# Side-chain edits at a minibinder interface with a universal stress protein

The site on this universal stress protein from Pseudomonadota poses a mixed chemical problem. Nonpolar helical surface lies among charged side chains and loops with exposed backbone, so a binder must cover the greasy parts without stranding polar groups. A 92-residue minibinder was edited against it, and each variant was compared with the baseline, the best design up to that point. All structures, and all judgments of whether binding rose, fell or held steady, came from computation rather than measurement.

Target sequence: MFQNILVAVDGSPHAHRAATVAAAIADKFGAPLTILYVMPRLGSADTPAELTELGRTEHVSLTEADLLRNAAQSVVDAAKDAVTQFGLHNVTTMIDHGDAAERIIACCKRHDIDLIVMGRRGLGDLAGLLMGSVSQKISHLAPCPCLTVPVP

Starting binder: SAVEELIKDVKRYRKRYDEMADDEDYDDDEISRYLIRRVRKLRKELKGFSDEELEEAKKRLEKMIKEEYDGLLTKAILIIVKRLLRIRRRRQ

Backbone model:
């Protein structure tokens, strides 16, 4: 049934549980799993000219944008580690930039995703809501089934 | 203490970032500038921490990631703390 599964993560408890559920489904269907994190665009304008000229020395450190990109890699790496503990072999991590809902839908179209798994709520969502803004948008706009995972 | 203020700031900035990221009224440039400015601010403050303060901050941030909230900003600050500790240990 499902042959290409995507889980969207943001480092929240909902996203962590969503990755675990997505892994269990992917294992049952023998399907590849794509782990996607969407972050804001950090732009090349965050690399000033004087830093570029000094980049030939070891003491020229990471920019704040580089630190944020490294943190994003850590988010997807942690999710991949969690799912590989289930013996899942076909796992790909991806980081994209921009509006979360837009980029998730674009990824689904580009990679022929036939199931989206995500947390019902994310990091910034209001406490009284049953669904977060991103999961709500995806449930209405996605080109394939969407599974939202709550935290008990 | 300096560590308590750091943790309060990380939690406040993290919450604000998450709210901005879900709000259609904020564009990507505004969100990006907010993140970069907050990381830069905390990085400058962290350079002034003692070794003991850096070790405590590391423990607190790792606990936040494991138990409460695992997000982009918190992980970025932890990376900075770990780098500063690694650099200072090399001088010993």
């Amino acid at each position: 049934m499902f042959q290409n599964i995507l889980v969207a993560v943001d480092g929240s408890p909902h996203a962590h549980r969503a990755a675990t559920v997505a892994a269990a489904i992917a294992d049952k269907f023998g399907a590849p799993l794509t782990i996607l994190y969407v972050m804001p665009r950090l732009g090349s304008a965050d690399t000033p000219a004087e830093l570029t000229e000094l980049g030939r020395t070891e003491h020229v450190s990471l920019t704040e944008a580089d630190l944020l990109r490294n943190a994003a890699q850590s988010v997807v790496d942690a999710a991949k580690d969690a799912v590989t503990q289930f013996g899942l072999h076909n796992v790909t991590t991806m980081i994209d930039h921009g509006d979360a809902a837009e980029r998730i839908i674009a990824c689904c179209k580009r990679h022929d995703i036939d199931l989206i798994v995500m947390g019902r709520r994310g990091l910034g969502d209001l406490a009284g809501l049953l669904m977060g803004s991103v999961s709500q948008k995806i449930s209405h706009l996605a080109p394939c089934p969407c599974l939202t995972v709550p935290v008990p | 203490s300096a560590v308590e203020e750091l943790i309060k700031d990380v939690k406040r900035y993290r919450k604000r970032y998450d709210e901005m990221a879900d709000d259609e009224d904020y564009d990507d440039d505004e969100i990006s500038r907010y993140l970069i400015r907050r990381v830069r601010k905390l990085r400058k403050e962290l350079k002034g921490f003692s070794d003991e303060e850096l070790e405590e901050a590391k423990k607190r941030l790792e606990k936040m990631i494991k138990e409460e909230y695992d997000g982009l900003l918190t992980k970025a600050i932890l990376i900075i703390v770990k780098r500063l500790l690694r650099i200072r240990r090399r001088r010993q």

## Binder helices 2 and 4

The first variant combined S32→G in helix 2 with I80→L in helix 4. S32 had hydrogen-bonded to the backbone of target R41, and I80 lay against target L67. Predicted affinity increased, and this variant became the baseline. G32 only grazed the target, L80 added target V60, and binder L72 gained target Y37 and M39. Closer nonpolar packing may have outweighed the lost hydrogen bond, though neither edit was tested alone.

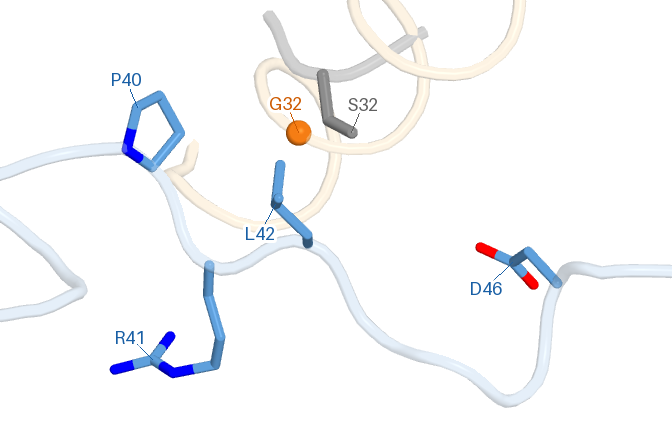
S32→G beside target P40, R41 and L42, with the old side chain gray, the new one orange and target residues blue. Throughout, dashed lines are the polar contacts of just the one model drawn; the description keeps to bonds found in a majority of the models.

E19→R, at a helix 1 position without steady contact, was paired with L72→N. The helix 4 leucine had nestled among target Y37, M39, L68, A71 and A72. Predicted affinity decreased sharply, and no reliable binding mode emerged. A polar amide in that nonpolar pocket was the likelier cause.

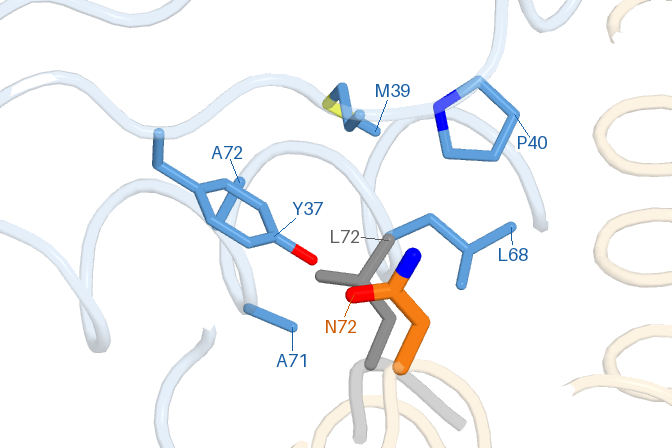
L72→N, overlaid on the baseline pose, with target Y37, M39, L68, A71 and A72.

D28→P and I31→L altered helix 2. D28 had touched target P40 and G98 and held R41 by a salt bridge and a backbone hydrogen bond, while I31 rested on P40. The pair was predicted to be harmless, and the baseline stayed. P28 met target G98 and D99, and L31 kept P40, suggesting that the bonds to R41 were dispensable.

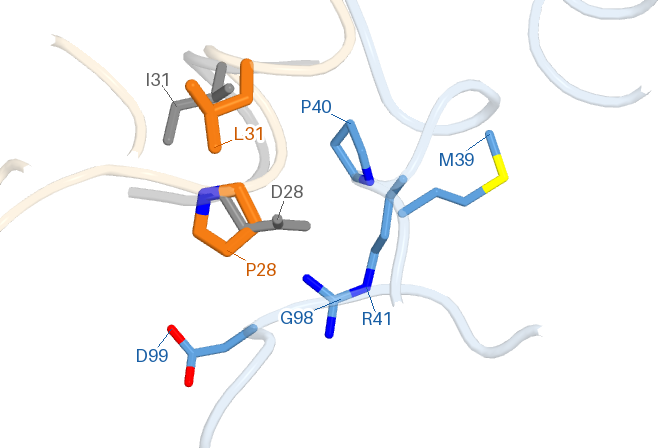
D28→P and I31→L near target P40, R41, G98 and D99.

Next came R40→K, at a salt bridge to target E64, and R83→I, at a helix 4 contact with target L62. The variant came out level in the prediction and was not kept. K40 touched E64 without the bridge, and I83 hardly reached L62. Neither arginine appeared essential.

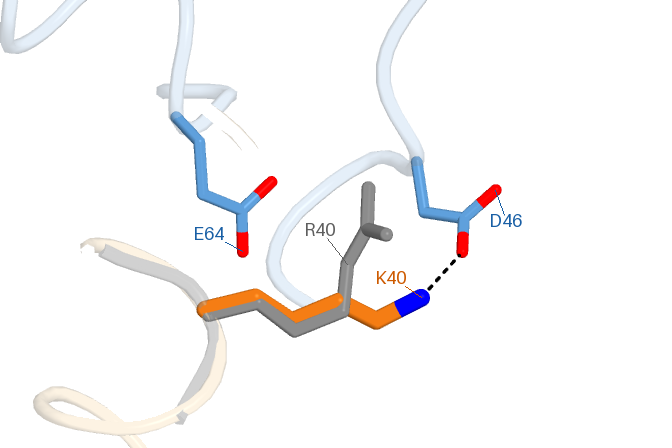
R40→K with target D46 and E64, the old binder overlaid on the new pose.

## The nonpolar face and its flanking loops

D22→E lengthened a helix 1 residue that hydrogen-bonded to target S133, and L72→Y enlarged the residue in the pocket by target Y37 and L68. Predicted affinity was essentially unchanged, so neither was retained. E22 still bonded to S133, while Y72 preserved the leucine's contacts and added a hydrogen bond to the backbone of target L68. The pocket apparently had room for an aromatic ring.

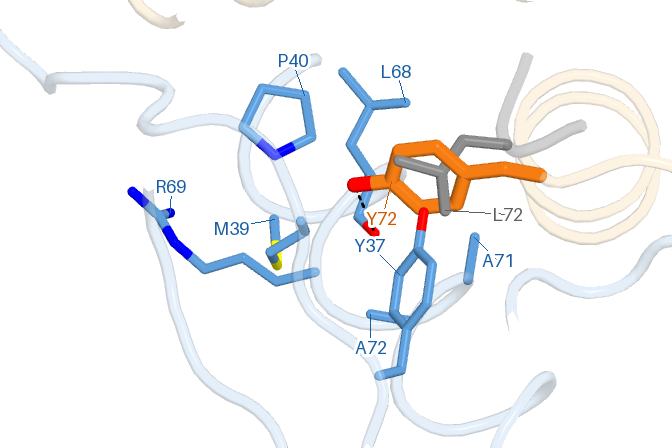
L72→Y among target Y37, M39, L68, A71 and A72.

Y17→H and Y69→G replaced tyrosines that had rested on target P40 (from helix 1) and S12 (from a loop), respectively. Binding was predicted to hold steady, and the baseline remained. H17 made no lasting contact and G69 merely brushed target G11, so both rings were probably peripheral.

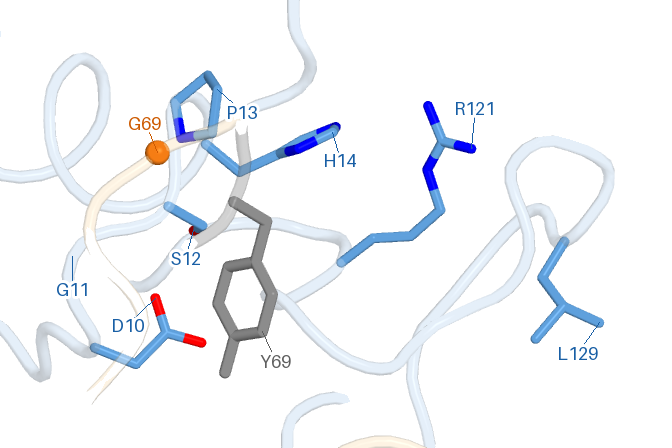
Y69→G beside target G11, S12, P13 and H14.

In helix 2, L35→Y changed a residue spanning target P40 and L68, and R40→I removed the charge paired with target E64. Together they were predicted to destabilize the complex severely. Y35 retained only L68, I40 touched E64, and binder D28 lost target P40 and R41. Losing the salt bridges at 28 and 40 had been tolerated in separate variants, so the ring may have fitted poorly, or E64 may have needed a positive charge nearby.

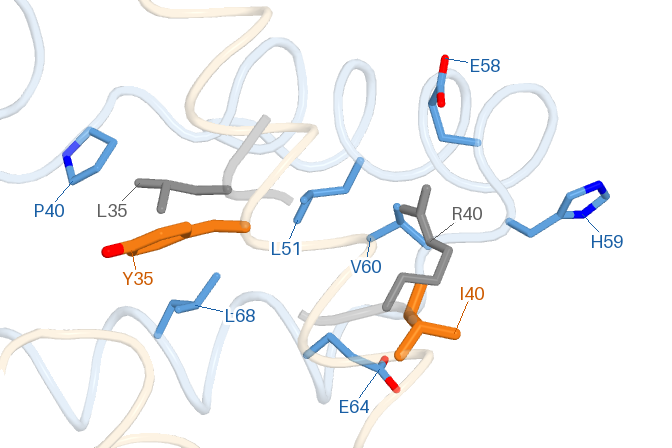
R40→I and L35→Y with target P40, E64 and L68.

I31→S shrank a contact with target P40, while I79→M altered a helix 4 residue lying on target L67, N70 and A71. Predicted affinity hardly moved, and both were dropped. S31 still reached P40, and M79 kept N70 and A71. Neither position seemed to demand a branched side chain.

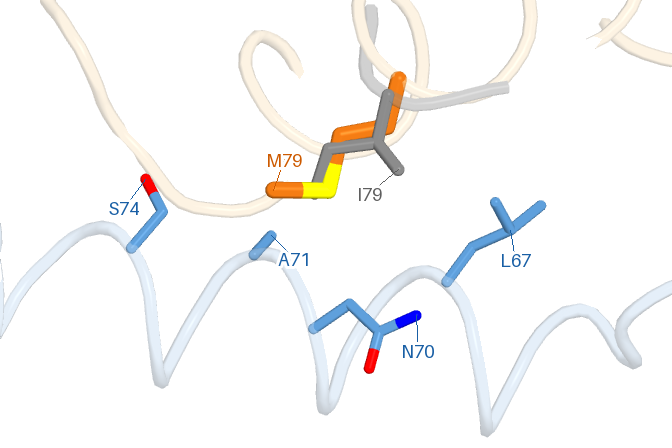
I79→M against target L67, N70, A71 and S74.

## The acidic patch and neighboring helix surface

R43→K was combined with K75→V. R43, in helix 2, had bonded to the backbone of target L62 and formed a salt bridge with E64; K75, in helix 4, touched target A71 and V75. The edits were predicted to be harmless but brought no gain to carry forward. K43 kept the bridge and V75 touched only A71, suggesting that the lost contacts mattered little.

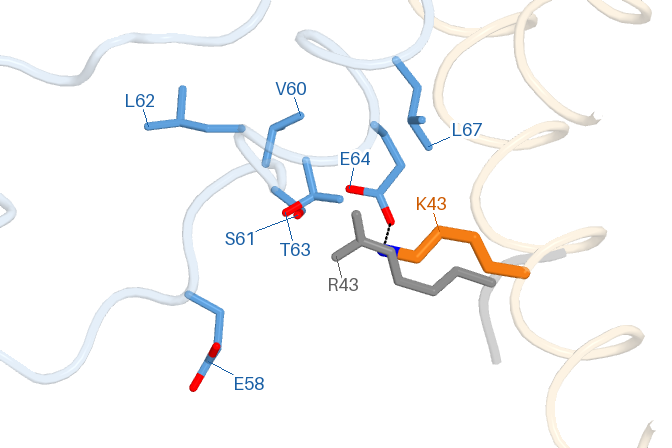
R43→K near target L62, T63 and E64.

R43→F removed that same charge, and Y69→F took the hydroxyl from the ring lying on target S12. The variant tied with the baseline in the prediction and was set aside. F43 found target L51, F69 skimmed target P13 and H14, and binder K47 paired with target E50. New contacts may have offset the lost bridge.

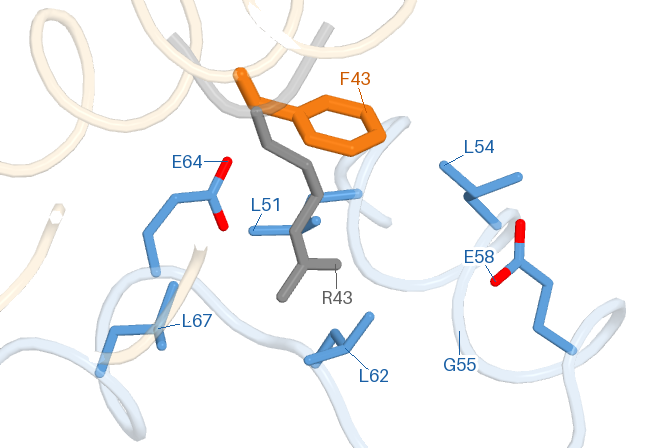
R43→F with target L51, L54, L62 and E64.

E68→D shortened a helix 3 residue with no steady contact, and L72→K put a charge where leucine had met target Y37, M39 and L68. This variant came out far behind in the prediction, with no dependable placement on the target. Burying a charge without a partner is costly, which pointed to the lysine.

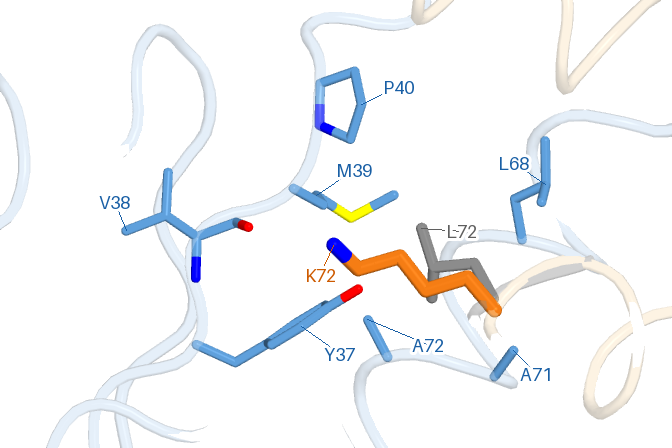
L72→K, overlaid on the baseline pose, among target Y37, M39, L68 and A72.

E19→D, at the noncontacting helix 1 position, accompanied A76→I, where a helix 4 methyl group met target L67 and L68. The pair was predicted to weaken binding. D19 bonded to the backbone of target D125 and I76 added target A71, but the binder shifted, and its L35 and I36 lost some packing. The extra bulk at 76 may have pushed it out of place.

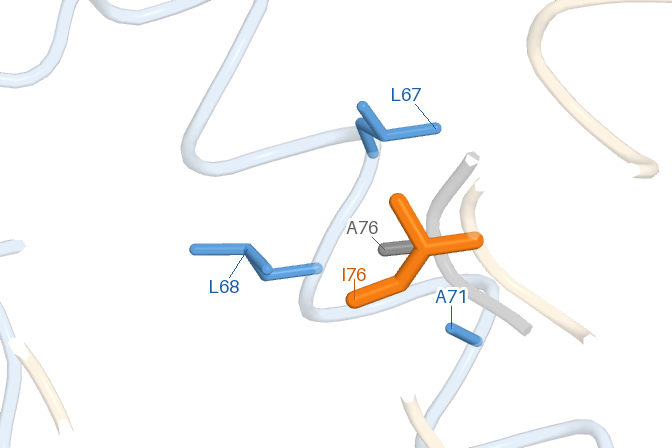
A76→I against target L67, L68 and A71.

L72→V and A76→R changed both the pocket leucine and the alanine facing target L67 and L68. Predicted affinity decreased steeply, and the complex could not be modelled with confidence. Valine may have underfilled the pocket, arginine may have crowded the leucines, or both.

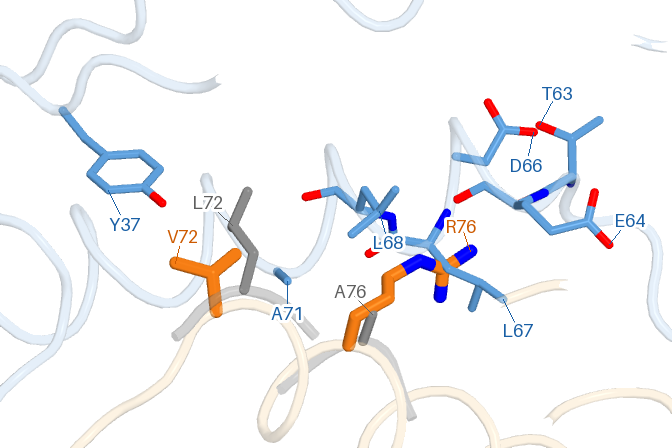
L72→V and A76→R, overlaid on the baseline pose, with target Y37, L67, L68 and A71.

## The two ends of binder helix 4

L73→I, which had no steady partner, was tested with R83→L, at the contact with target L62. Predicted affinity stayed about the same, as did the choice of baseline. I73 remained out of contact, while L83 touched target V60 and L62. As with isoleucine, a nonpolar residue at 83 seemed merely acceptable.

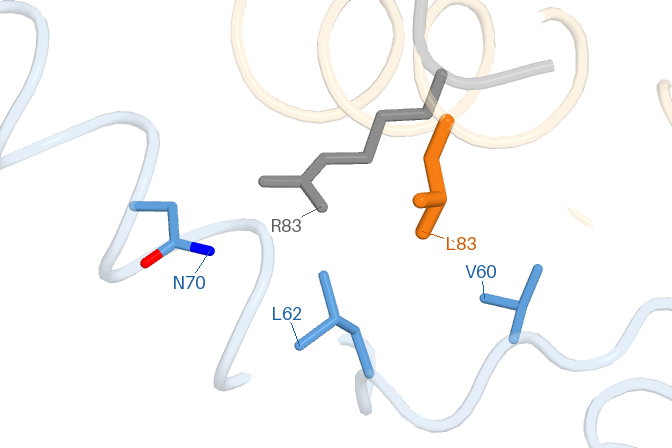
R83→L beside target V60 and L62.

D70→H changed a loop residue that only brushed target G11 and S12, and K75→A trimmed the lysine lying on target A71 and V75. The pair was predicted to strengthen binding and became the baseline. H70 formed a backbone-to-backbone hydrogen bond with G11, as D70 had in the starting design. It also bonded to target S74 and lay against S74 and V75, while binder A75 kept A71. The alanine plausibly made room for the ring, but the edits were not separated.

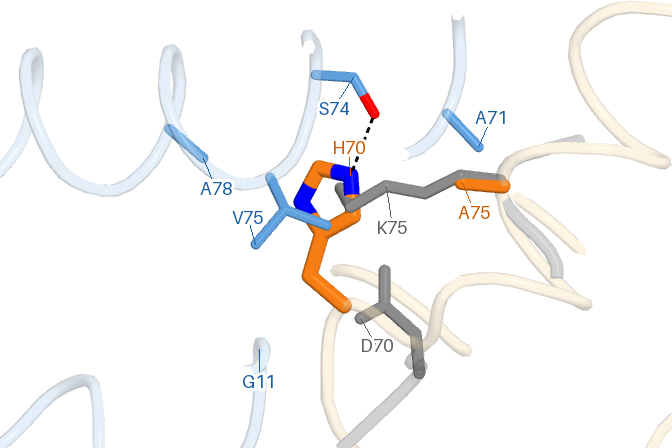
D70→H and K75→A with target G11, A71, S74 and V75, the old binder overlaid on the new pose.

I31→V shortened the contact with target P40, and I87→M altered a helix 4 residue resting on target H59 and V60. The complex was predicted to be about as stable as before, and neither edit was adopted. V31 kept P40, whereas M87 lost steady contact, implying that this end contributed little.

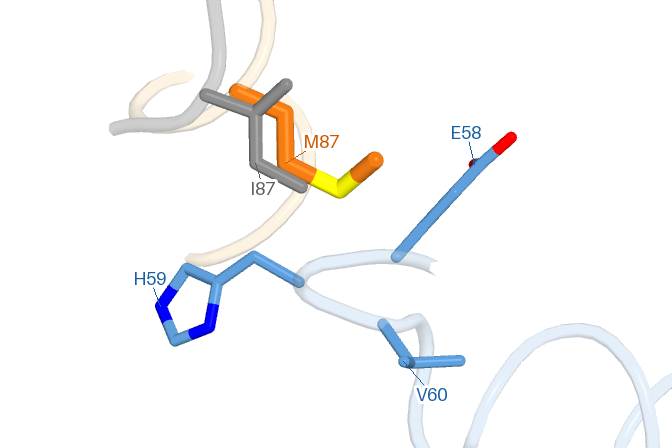
I87→M near target E58, H59 and V60.

## The complete interface

The best design carried S32→G, I80→L, D70→H and K75→A. It came out far ahead of the starting binder in the prediction, with a confidently modelled interface.

Final binder: SAVEELIKDVKRYRKRYDEMADDEDYDDDEIGRYLIRRVRKLRKELKGFSDEELEEAKKRLEKMIKEEYHGLLTAAILILVKRLLRIRRRRQ

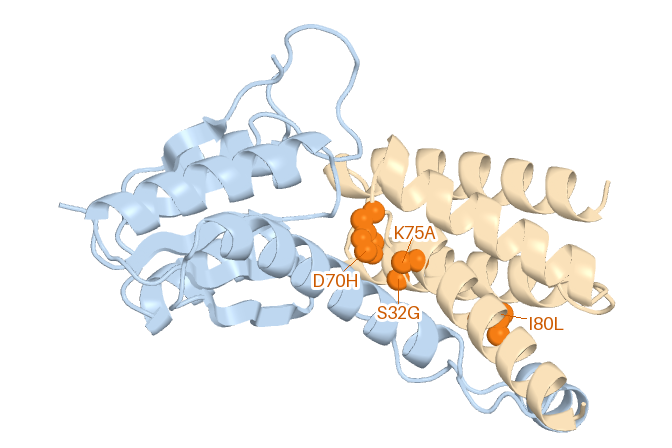
The final complex, with the target pale blue, the binder pale orange and side chains that differ from the start as orange spheres.

The predictions favored a nonpolar core around target L67, L68 and A71. Binder position 72 appeared to need a large hydrophobic side chain, leucine or tyrosine, and position 76 did best as alanine. L35, I36, V39, I79 and L80 completed that surface. Glycine at 32 with leucine at 80 was favored, as was histidine at 70 with alanine at 75 near target G11 and S74. R40 and R43 paired with target E64, although either salt bridge could be lost on its own, and positions 31, 69 and 83 were permissive.

On the evidence of these paired edits, the predictions argued against asparagine or lysine at 72, bulk at 76, and combining tyrosine at 35 with an uncharged residue at 40.